Antibody Fv mutations against a bacterial stress-response A/B barrel domain-containing protein

Target sequence: MIKHIVMWKLKDEAEGNSKAENAKIIKNSLEDLKEKINEIVHLEVGIDVNKSEQAYDVVLYSTFNSLEDLDSYQKNPDHVKAGYFVKKVASSRVVVDYEV

Starting Fv: VH: DVQLQESGPSLVKPSQTLSLTCSVTGDSIKYGQWSWIRKFPGNRLEYMGYVYLNLFAIYNPSLKSRISITRDTSKNQYYLDLNSVTTEDTATYYCANDKTGYWGQGTLVTVSA VL: DIVLTQSPATLSVTPGNSVSLSCRASQSISHYLHWYQQKSHESPRLLIKYGSKRASGIPSRFRGRGRGTRFRLSINSVETEDFGMYFCQQSYTDISTFGGGTKLEIK

Predicted structure:
Amino acid sequence: MIKHIVMWKLKDEAEGNSKAENAKIIKNSLEDLKEKINEIVHLEVGIDVNKSEQAYDVVLYSTFNSLEDLDSYQKNPDHVKAGYFVKKVASSRVVVDYEV
Amino acid sequence: DVQLQESGPSLVKPSQTLSLTCSVTGDSIKYGQWSWIRKFPGNRLEYMGYVYLNLFAIYNPSLKSRISITRDTSKNQYYLDLNSVTTEDTATYYCANDKTGYWGQGTLVTVSA
Amino acid sequence: DIVLTQSPATLSVTPGNSVSLSCRASQSISHYLHWYQQKSHESPRLLIKYGSKRASGIPSRFRGRGRGTRFRLSINSVETEDFGMYFCQQSYTDISTFGGGTKLEIK
């Protein structure tokens, strides 16, 4: 199984919304994919609460059966649509994909 | 509990613009995908289009030059404008939330000279 | 456009019996098929989403199955409140299409 973990820092304001509002939109949009995309074994979006100096703002924590399934998920039109919003409001992105 | 309610005129003359409002309570239209669907006499359903977040709207190609779907997040409302109507646009118009599958009650719009 | 063909157009059943309604897609739509019930003078009610997932509050006697081009809605032990129109919707494309409906009526 593959863990797909992504973290974003968000712009302070984007798309007419605050960072906090945009974080909620990302959470809703990505968690909605659980019902739409069969390749998803698990998907959770977290919003940072501690706000430490090195903190990112939003984390995707997800699980797939294989790298092939992860690729299919990433190319899925519903994922691409949600990702379009994320690209507009995020200032940076880091990712780790690891086997379990 | 999410509720959707359509409002607007029940009678529109040919060549005019049909304008409808969907008022949403129990959830914010900032989230998800919000659509307009119509049911013709004879029970045929047509998906007209949707607005996605605050980004864009997508329209049925059969209506592309005539349709506009917009929103006002401060009022928690979204809107349908259908230009240059004909008698063939007579239908019951529904607003709907695509995530939950909740529809409004529907409003019958008759296009007649 | 993706055409959804529902059959039969009308299905007569005695309460307590079980039925199966069909929806066929003109091309593969994966699992992106949803089932609605609409009774006279009511809004459509979502029953099944994504081929087989019951919507919130839907009784377990409603079951969906299928993938690709062939989908079925089963109703075990039909109750009197189940009579009405049933239609399918595909969400594989950005602009959905709907089936023509099946009327479920008392025998």
């Amino acid at each position: 199984m593959i863990k797909h973990i992504v973290m974003w820092k968000l712009k302070d304001e984007a798309e007419g919304n605050s960072k906090a509002e945009n974080a909620k939109i990302i959470k809703n949009s990505l968690e909605d994919l659980k019902e739409k995309i069969n390749e998803i074994v698990h998907l959770e979006v977290g919003i940072d609460v501690n706000k430490s100096e090195q903190a990112y703002d939003v984390v995707l924590y997800s699980t797939f059966n294989s790298l092939e399934d992860l690729d299919s998920y990433q190319k899925n039109p519903d994922h691409v649509k949600a990702g379009y919003f994320v690209k507009k409001v995020a200032s940076s992105r880091v990712v780790v994909d690891y086997e379990v | 509990d999410v509720q959707l309610q359509e409002s607007g005129p029940s009678l529109v003359k040919p060549s005019q613009t049909l304008s409808l409002t969907c008022s949403v309570t129990g959830d914010s239209i900032k989230y998800g995908q919000w659509s307009w669907i119509r049911k013709f006499p004879g029970n045929r359903l047509e998906y007209m289009g949707y607005v996605y977040l605050n980004l864009f709207a997508i329209y049925n190609p059969s209506l592309k030059s005539r349709i506009s779907i917009t929103r006002d997040t401060s009022k928690n409302q979204y809107y349908l404008d259908l230009n240059s109507v004909t008698t063939e646009d007579t239908a019951t118009y529904y607003c709907a939330n695509d995530k939950t599958g909740y529809w409004g009650q529907g409003t019958l719009v008759t296009v007649s000279a | 456009d993706i055409v959804l063909t529902q059959s039969p157009a009308t299905l007569s059943v005695t309460p307590g019996n079980s039925v199966s309604l069909s929806c066929r897609a003109s091309q593969s739509i994966s699992h992106y098929l949803h089932w609605y019930q609409q009774k006279s003078h009511e809004s459509p009610r979502l029953l099944i989403k994504y081929g087989s997932k019951r919507a919130s509050g839907i009784p377990s006697r409603f079951r969906g199955r299928g993938r690709g081009t062939r989908f079925r809605l089963s109703i075990n032990s039909v109750e009197t409140e189940d009579f009405g129109m049933y239609f399918c919707q595909q969400s594989y494309t950005d602009i959905s299409t709907f089936g023509g409906g099946t009327k479920l009526e008392i025998k």

Residues are numbered sequentially along each chain. H: and L: mark the heavy and light chains, and unprefixed residues belong to the target. The site was mostly helical. The heavy chain lay against the stretches from Glu21 to Asp32 and from Lys81 to Lys88, while the light chain met mainly Glu35, Lys36 and Asn38.

All structures and binding changes here were predicted by computation, and none was measured. Each trial was made on the baseline, the best design up to that point, and compared with it.

Following H:Tyr52Glu/L:Lys49His, the Fv was predicted to bind far less tightly. H:Tyr52 in CDR-H2 had packed against Lys81, and the framework residue L:Lys49 had formed a salt bridge with Glu35. The variant had no reliable pose. Losing an aromatic surface and a full positive charge could both have hurt.

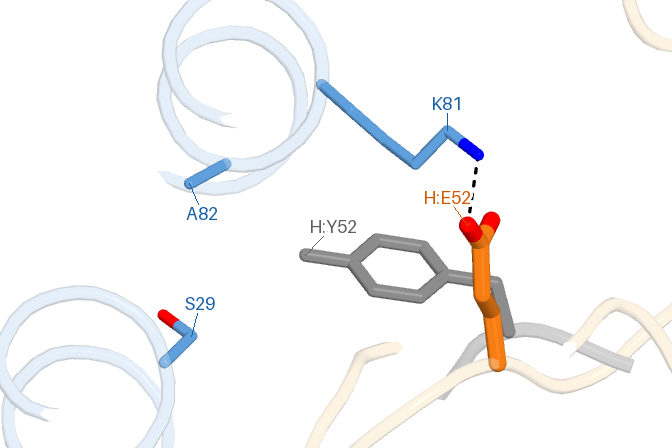
H:Tyr52Glu near Ser29, Lys81 and Ala82, with the old side chain gray, the new one orange and target residues blue. The close-ups each come from a single predicted structure, whose polar contacts are dashed; some don't hold up in repeat predictions, and the text doesn't count them.

Incorporating L:Tyr32Arg boosted predicted affinity. This CDR-L1 tyrosine had hydrogen-bonded to Asn76 and the Lys36 backbone. Arginine instead packed against Lys36 and formed a salt bridge with Asp78, so its reach and charge probably explained the gain. Nearby, L:His31 moved its hydrogen bond from the Lys36 backbone to that of Glu35, and L:Lys53 traded a backbone hydrogen bond for a salt bridge with Glu35. This became the baseline.

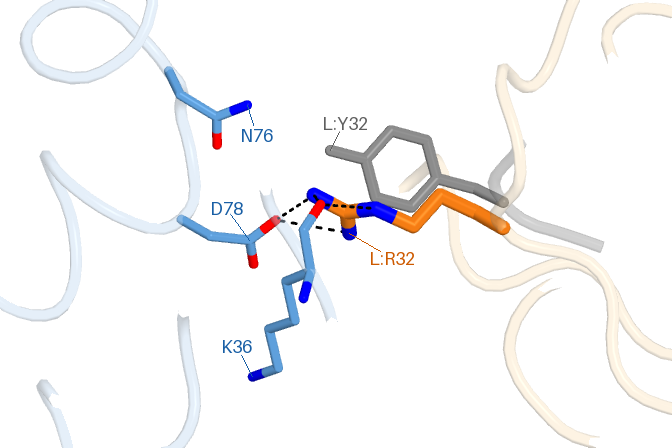
L:Tyr32Arg with Lys36, Asn76 and Asp78.

With H:Lys30Arg/H:Leu55Phe/L:Tyr50Met, predicted binding weakened sharply. H:Lys30 in CDR-H1 had paired with Glu21, H:Leu55 in CDR-H2 had rested against Glu15, Tyr84, Phe85 and Lys88, and L:Tyr50 in CDR-L2 had covered Glu35 and Lys36. Each mutation kept some of the old chemistry but changed its shape. No dependable pose emerged to show which mattered.

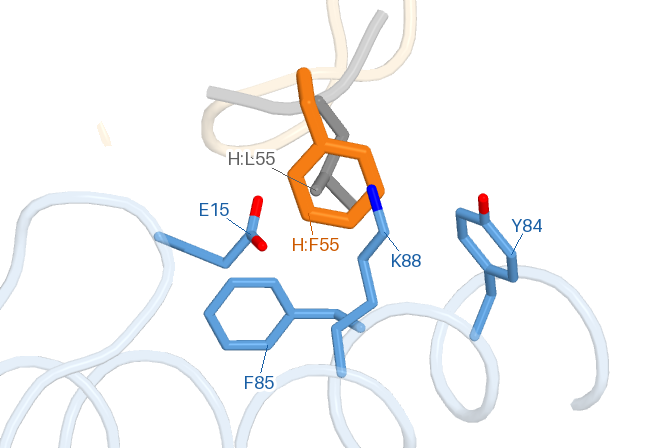
H:Leu55Phe with Glu15, Tyr84, Phe85 and Lys88.

Following H:Tyr31Phe, the Fv was expected to bind about as tightly as the baseline. Both rings at this CDR-H1 position packed against Lys24, Ile25 and Asn28, suggesting that the hydroxyl contributed little. The mutation was not kept from this trial.

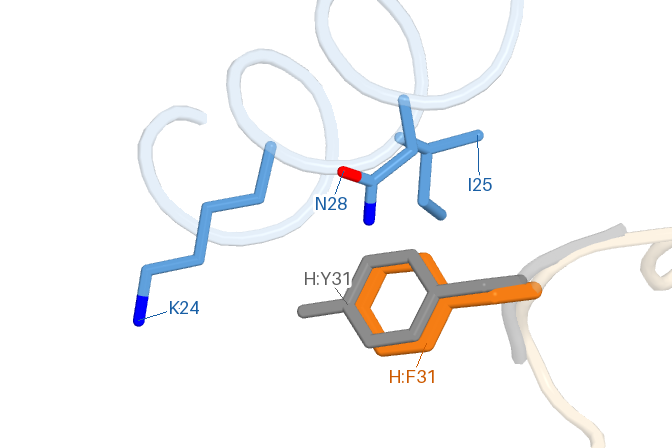
H:Tyr31Phe with Lys24, Ile25 and Asn28.

Incorporating H:Gly32Ala/H:Asn54Ala raised computed affinity. H:Gly32 in CDR-H1 had only grazed Asn28, and H:Asn54 in CDR-H2 had hydrogen-bonded to the Glu15 backbone. Neither alanine made lasting contact, but H:Lys30 gained a hydrogen bond to Asn17 and H:Tyr52 gained packing against Ala82. The benefit may have come from the loops settling differently. Both mutations entered the baseline.

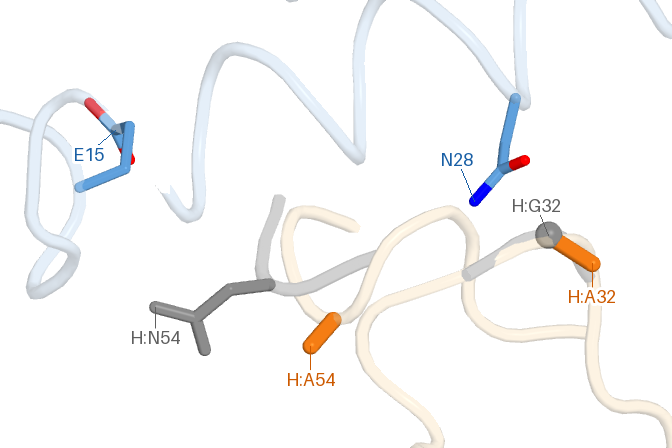
H:Asn54Ala and H:Gly32Ala with Glu15 and Asn28.

With H:Leu55Tyr/L:Arg32Lys/L:Tyr50Lys, modelled binding became much weaker, and the complex could not be placed reliably. A larger ring may have crowded the leucine's place beside Tyr84 and Phe85. Lysine kept the charge of L:Arg32 but had less reach toward Asp78, and removing L:Tyr50 took a ring away from Glu35 and Lys36. These possibilities could not be separated.

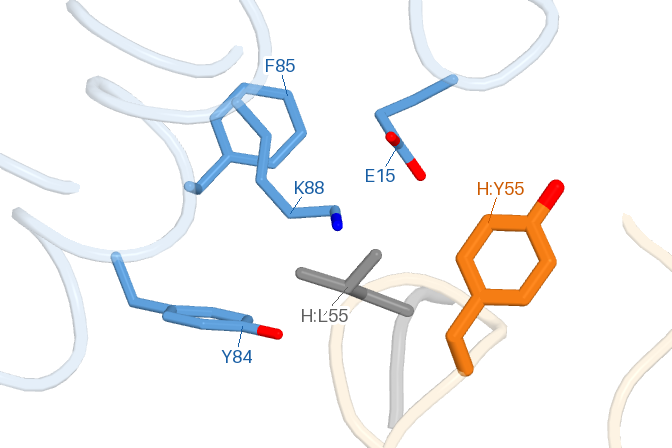
H:Leu55Tyr laid onto the earlier design's pose, with Glu15, Tyr84, Phe85 and Lys88.

Following H:Tyr31Phe/H:Phe56Ile/L:Ile29Val, the Fv was predicted to bind more tightly. H:Phe31 kept the tyrosine's contacts, and H:Ile56 in CDR-H2 packed against Lys81 and Tyr84 as phenylalanine had. Position L:29 in CDR-L1 had no persistent contact either way, and H:Leu55 lost touch with Glu15. The contacts did not explain the gain, although the earlier neutral result for H:Tyr31Phe hinted that the other mutations were involved. All three were carried forward.

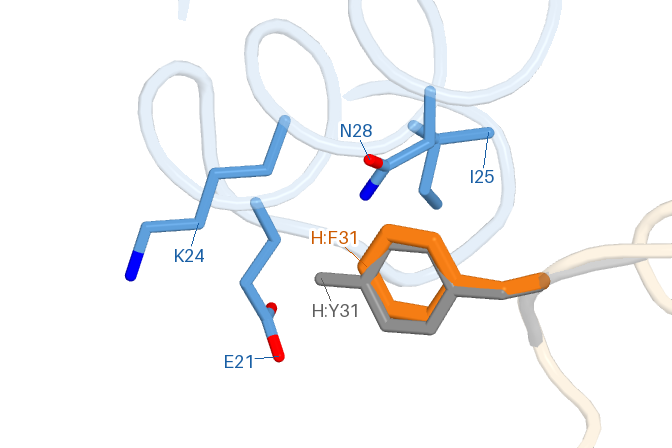
H:Tyr31Phe with Glu21, Lys24, Ile25 and Asn28.

Incorporating H:Tyr52Asn greatly reduced predicted affinity. The tyrosine had lain against Lys81 and Ala82, whereas asparagine held no stable contact. H:Gln33 also lost its hydrogen bond to Lys81, and H:Leu53 left Ser29. Shifted contacts at H:Phe31 and new packing of H:Ala54 against Phe85 did not compensate. This single mutation suggested that the large ring both supplied packing and positioned its neighbours.

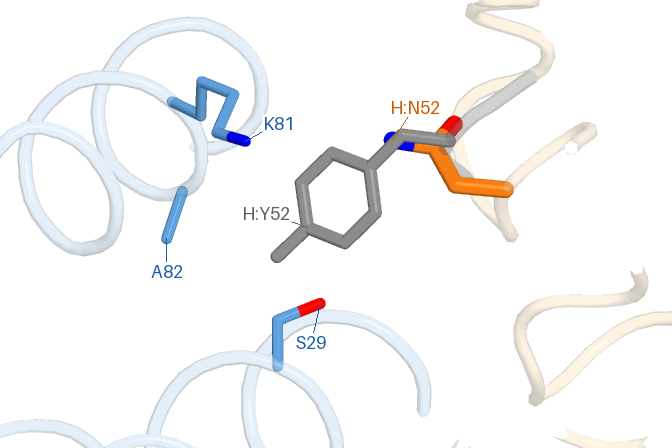
H:Tyr52Asn with Ser29, Lys81 and Ala82.

With H:Leu53Phe/H:Leu55Arg, computed binding fell steeply, leaving no trustworthy pose. H:Leu53 in CDR-H2 had fitted against Ile25, Ser29 and Phe85, and H:Leu55 against Tyr84, Phe85 and Lys88. Extra bulk on this largely hydrophobic patch, or a positive charge beside Lys88, could have been responsible.

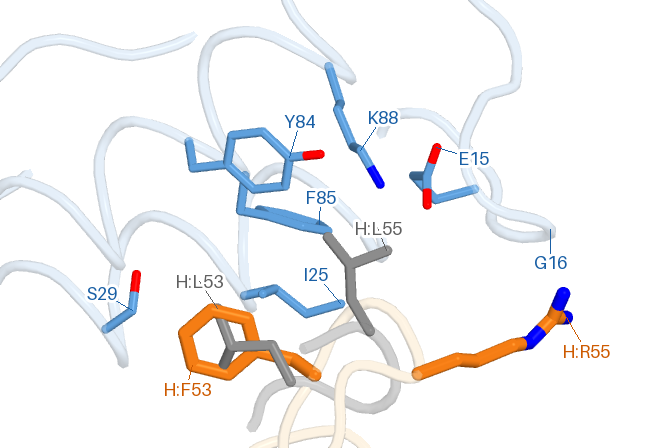
H:Leu53Phe and H:Leu55Arg with surrounding target residues, including Ile25, Ser29, Tyr84, Phe85 and Lys88.

Following H:Lys30Tyr/H:Phe31Tyr/H:Ile56Phe, the Fv was expected to bind far less tightly. H:Tyr30 hydrogen-bonded to the Glu15 backbone and packed against Asn17 and Ile25, but gave up the lysine's Glu21 salt bridge and Asn17 hydrogen bond. H:Tyr31 lacked the Lys24 contact, while H:Phe56 kept the same partners as isoleucine. Since both restored residues had served in earlier baselines, the lost lysine was the likeliest cause, though it was not tested alone.

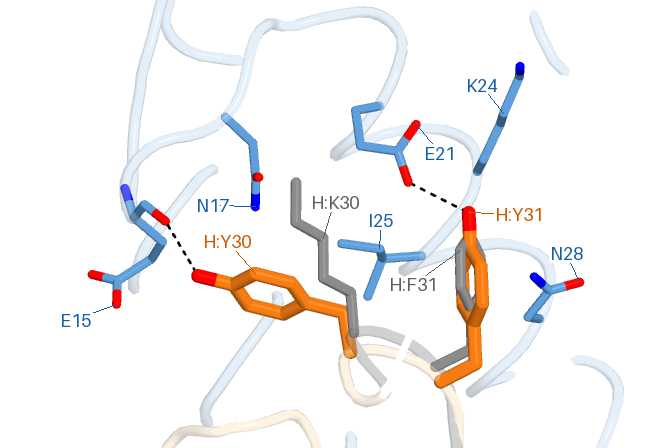
H:Lys30Tyr and H:Phe31Tyr with Glu15, Asn17, Glu21, Lys24, Ile25 and Asn28.

Incorporating H:Gln33Met/H:Ile56Pro/H:Lys99Gly cut modelled affinity severely. H:Gln33 in CDR-H1 had hydrogen-bonded to Lys81, H:Ile56 had packed against Lys81 and Tyr84, and H:Lys99 in CDR-H3 had formed a salt bridge with Asp32. None of the replacements engaged the target consistently. H:Ala54 picked up Phe85, but H:Leu55 lost Lys88. The combined loss of polar partners and packing plausibly accounted for the drop.

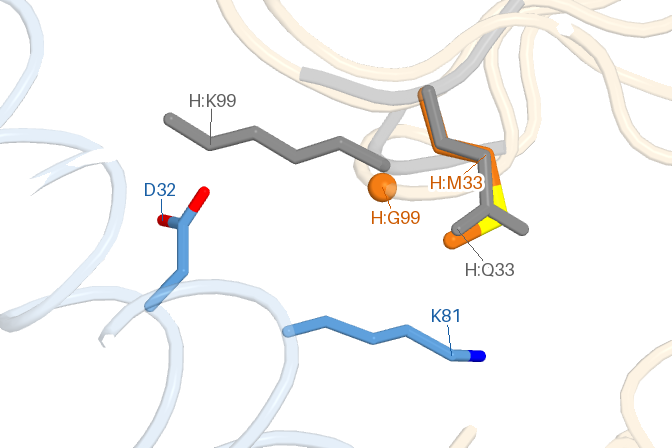
H:Lys99Gly and H:Gln33Met with Asp32 and Lys81.

With H:Leu53Phe/L:Arg32Thr, predicted binding weakened greatly, and the pose was uncertain. Threonine, short and neutral, could not have reproduced the arginine's salt bridge with Asp78. Phenylalanine may also have fitted poorly among Ile25, Ser29 and Phe85.

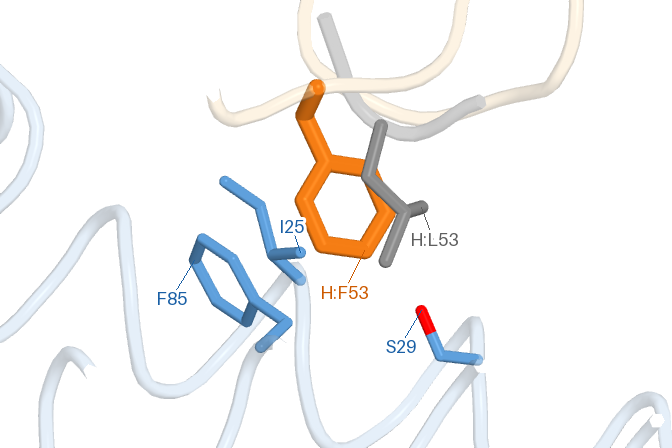
H:Leu53Phe with Ile25, Ser29 and Phe85.

Following H:Tyr52Asn/H:Leu53Gln/L:Ser30Tyr, the Fv was computed to bind much less tightly, with no well-defined pose. H:Tyr52Asn had already been very costly alone and may have sufficed. Glutamine also put a polar group where leucine had met Ile25 and Phe85, and a bulky ring replaced the CDR-L1 serine that had hydrogen-bonded to Asn38.

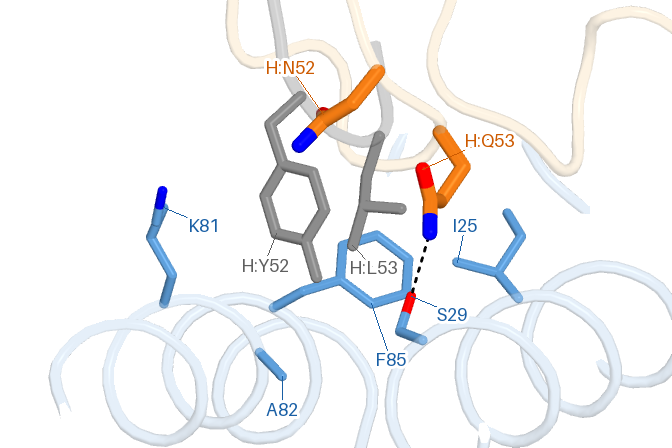
H:Leu53Gln and H:Tyr52Asn with Ile25, Ser29, Lys81, Ala82 and Phe85.

Incorporating H:Tyr52Glu/L:Tyr50Arg lowered expected affinity drastically. On paper, glutamate could have paired with Lys81 and arginine with Glu35, but no convincing complex formed. Both tyrosines had packed against these charged residues, suggesting that an opposite charge was a poor substitute for a ring at one or both positions.

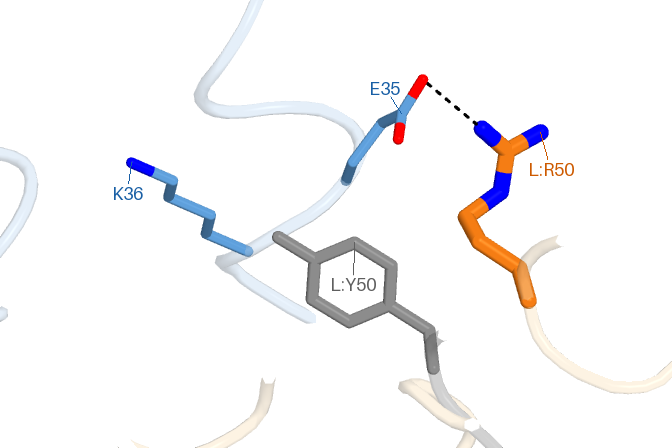
L:Tyr50Arg with Glu35 and Lys36.

With H:Tyr52Phe/H:Leu53Phe/H:Ile56Phe, predicted binding weakened. H:Phe52 kept Lys81 but lost Ala82, H:Phe53 exchanged Phe85 for Asn28, and H:Phe56 lost Tyr84. The H:Gln33 hydrogen bond to Lys81 also disappeared, and the contacts of H:Lys30 and H:Phe31 shifted. The heavy chain seemed to have loosened its hold on the Lys81 helix. The decline was milder than with other H:52 replacements, perhaps because a ring remained.

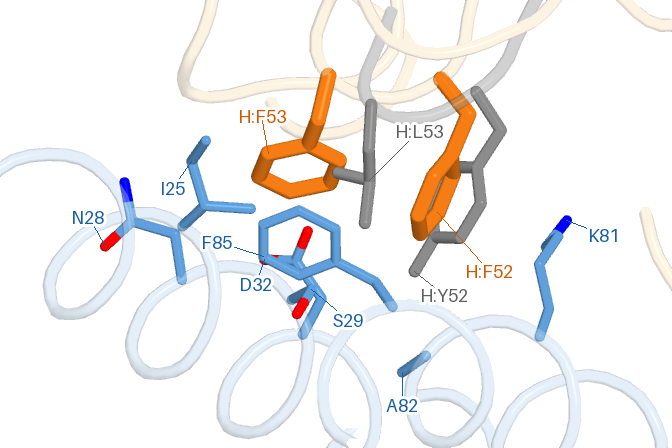
H:Leu53Phe and H:Tyr52Phe with Ile25, Asn28, Ser29, Asp32, Lys81, Ala82 and Phe85.

Following H:Ala32Gly/H:Ala57Ile/H:Lys99Asn, the Fv was predicted to bind more tightly. H:Asn99 hydrogen-bonded to Asp32 in place of the lysine's packing and salt bridge, so a positive charge appeared unnecessary there. Neither H:32, now glycine again, nor H:57 in CDR-H2 made sustained target contact before or after. The source of the gain was not evident from the contacts. All three mutations joined the baseline.

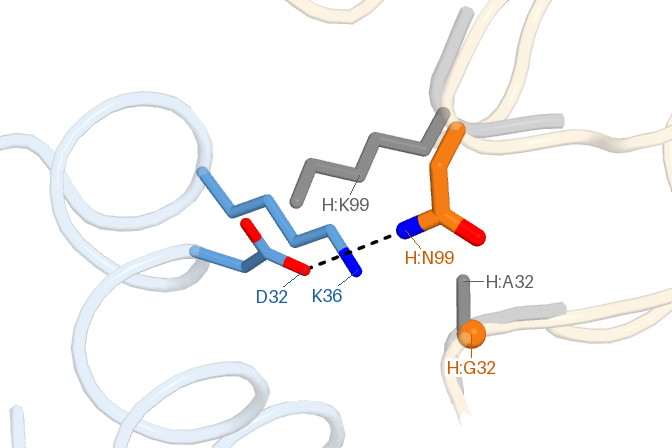
H:Lys99Asn and H:Ala32Gly with Asp32 and Lys36.

Incorporating H:Tyr50Leu/H:Leu53Ile/L:Arg32Gln reduced modelled affinity by a wide margin. Leucine lost the hydrogen bond and packing that H:Tyr50 in CDR-H2 had made with Lys81, and H:Ile53 kept Ile25 and Phe85 but not Ser29. L:Gln32 hydrogen-bonded to the Lys36 backbone, leaving Asp78 without its salt bridge. L:Asp94 in CDR-L3 now lay close to Asp78, so repulsion between the two acids may have added to the losses.

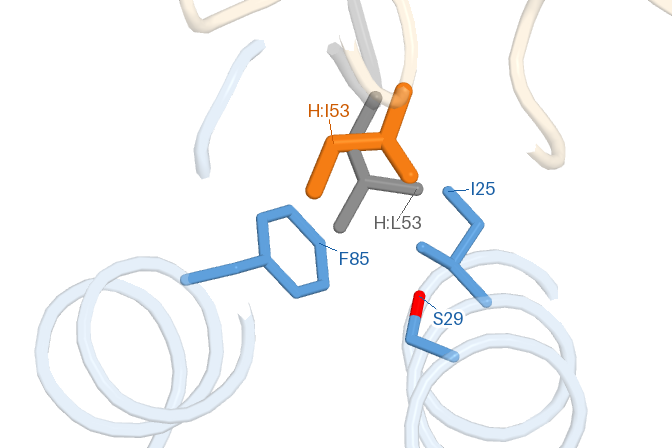
H:Leu53Ile with Ile25, Ser29 and Phe85.

The best design overall came from the H:Ala32Gly/H:Ala57Ile/H:Lys99Asn trial. It differed from the start by H:Tyr31Phe/H:Asn54Ala/H:Phe56Ile/H:Ala57Ile/H:Lys99Asn/L:Ile29Val/L:Tyr32Arg and was predicted to bind far better, with a confidently modelled interface.

Final Fv: VH: DVQLQESGPSLVKPSQTLSLTCSVTGDSIKFGQWSWIRKFPGNRLEYMGYVYLALIIIYNPSLKSRISITRDTSKNQYYLDLNSVTTEDTATYYCANDNTGYWGQGTLVTVSA VL: DIVLTQSPATLSVTPGNSVSLSCRASQSVSHRLHWYQQKSHESPRLLIKYGSKRASGIPSRFRGRGRGTRFRLSINSVETEDFGMYFCQQSYTDISTFGGGTKLEIK

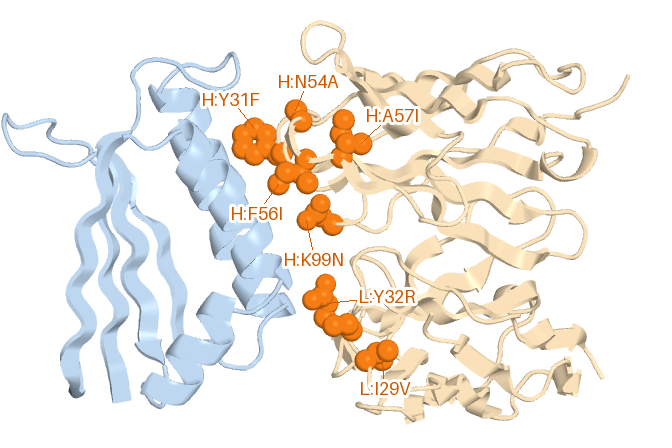
The whole final complex, with the target pale blue, the Fv pale orange and side chains that differ from the start as orange spheres.

The predictions favored a binder that surrounded Lys81, with tyrosine packing at H:52, hydrogen bonds from H:Gln33 and H:Tyr50, and a salt bridge from L:Asp94. On the surface around Ile25, Tyr84 and Phe85, they favored leucines at H:53 and H:55, isoleucine at H:56 and an aromatic ring at H:31, with or without a hydroxyl. Positive side chains suited the surrounding acids: L:Arg32 for Asp78, H:Lys30 for Glu21, and L:Lys49 and L:Lys53 for Glu35, alongside the ring of L:Tyr50. A neutral hydrogen bond from H:Asn99 appeared sufficient for Asp32.

The clearest lessons, each from a single mutation, were to put arginine at L:32 and to avoid shrinking H:Tyr52 to a small polar residue. The predictions also disfavored bulkier or polar replacements for the two leucines, swapping contact tyrosines for charges, and leaving Asp78, Glu21 or Lys81 short of partners, although that evidence came from combined mutations.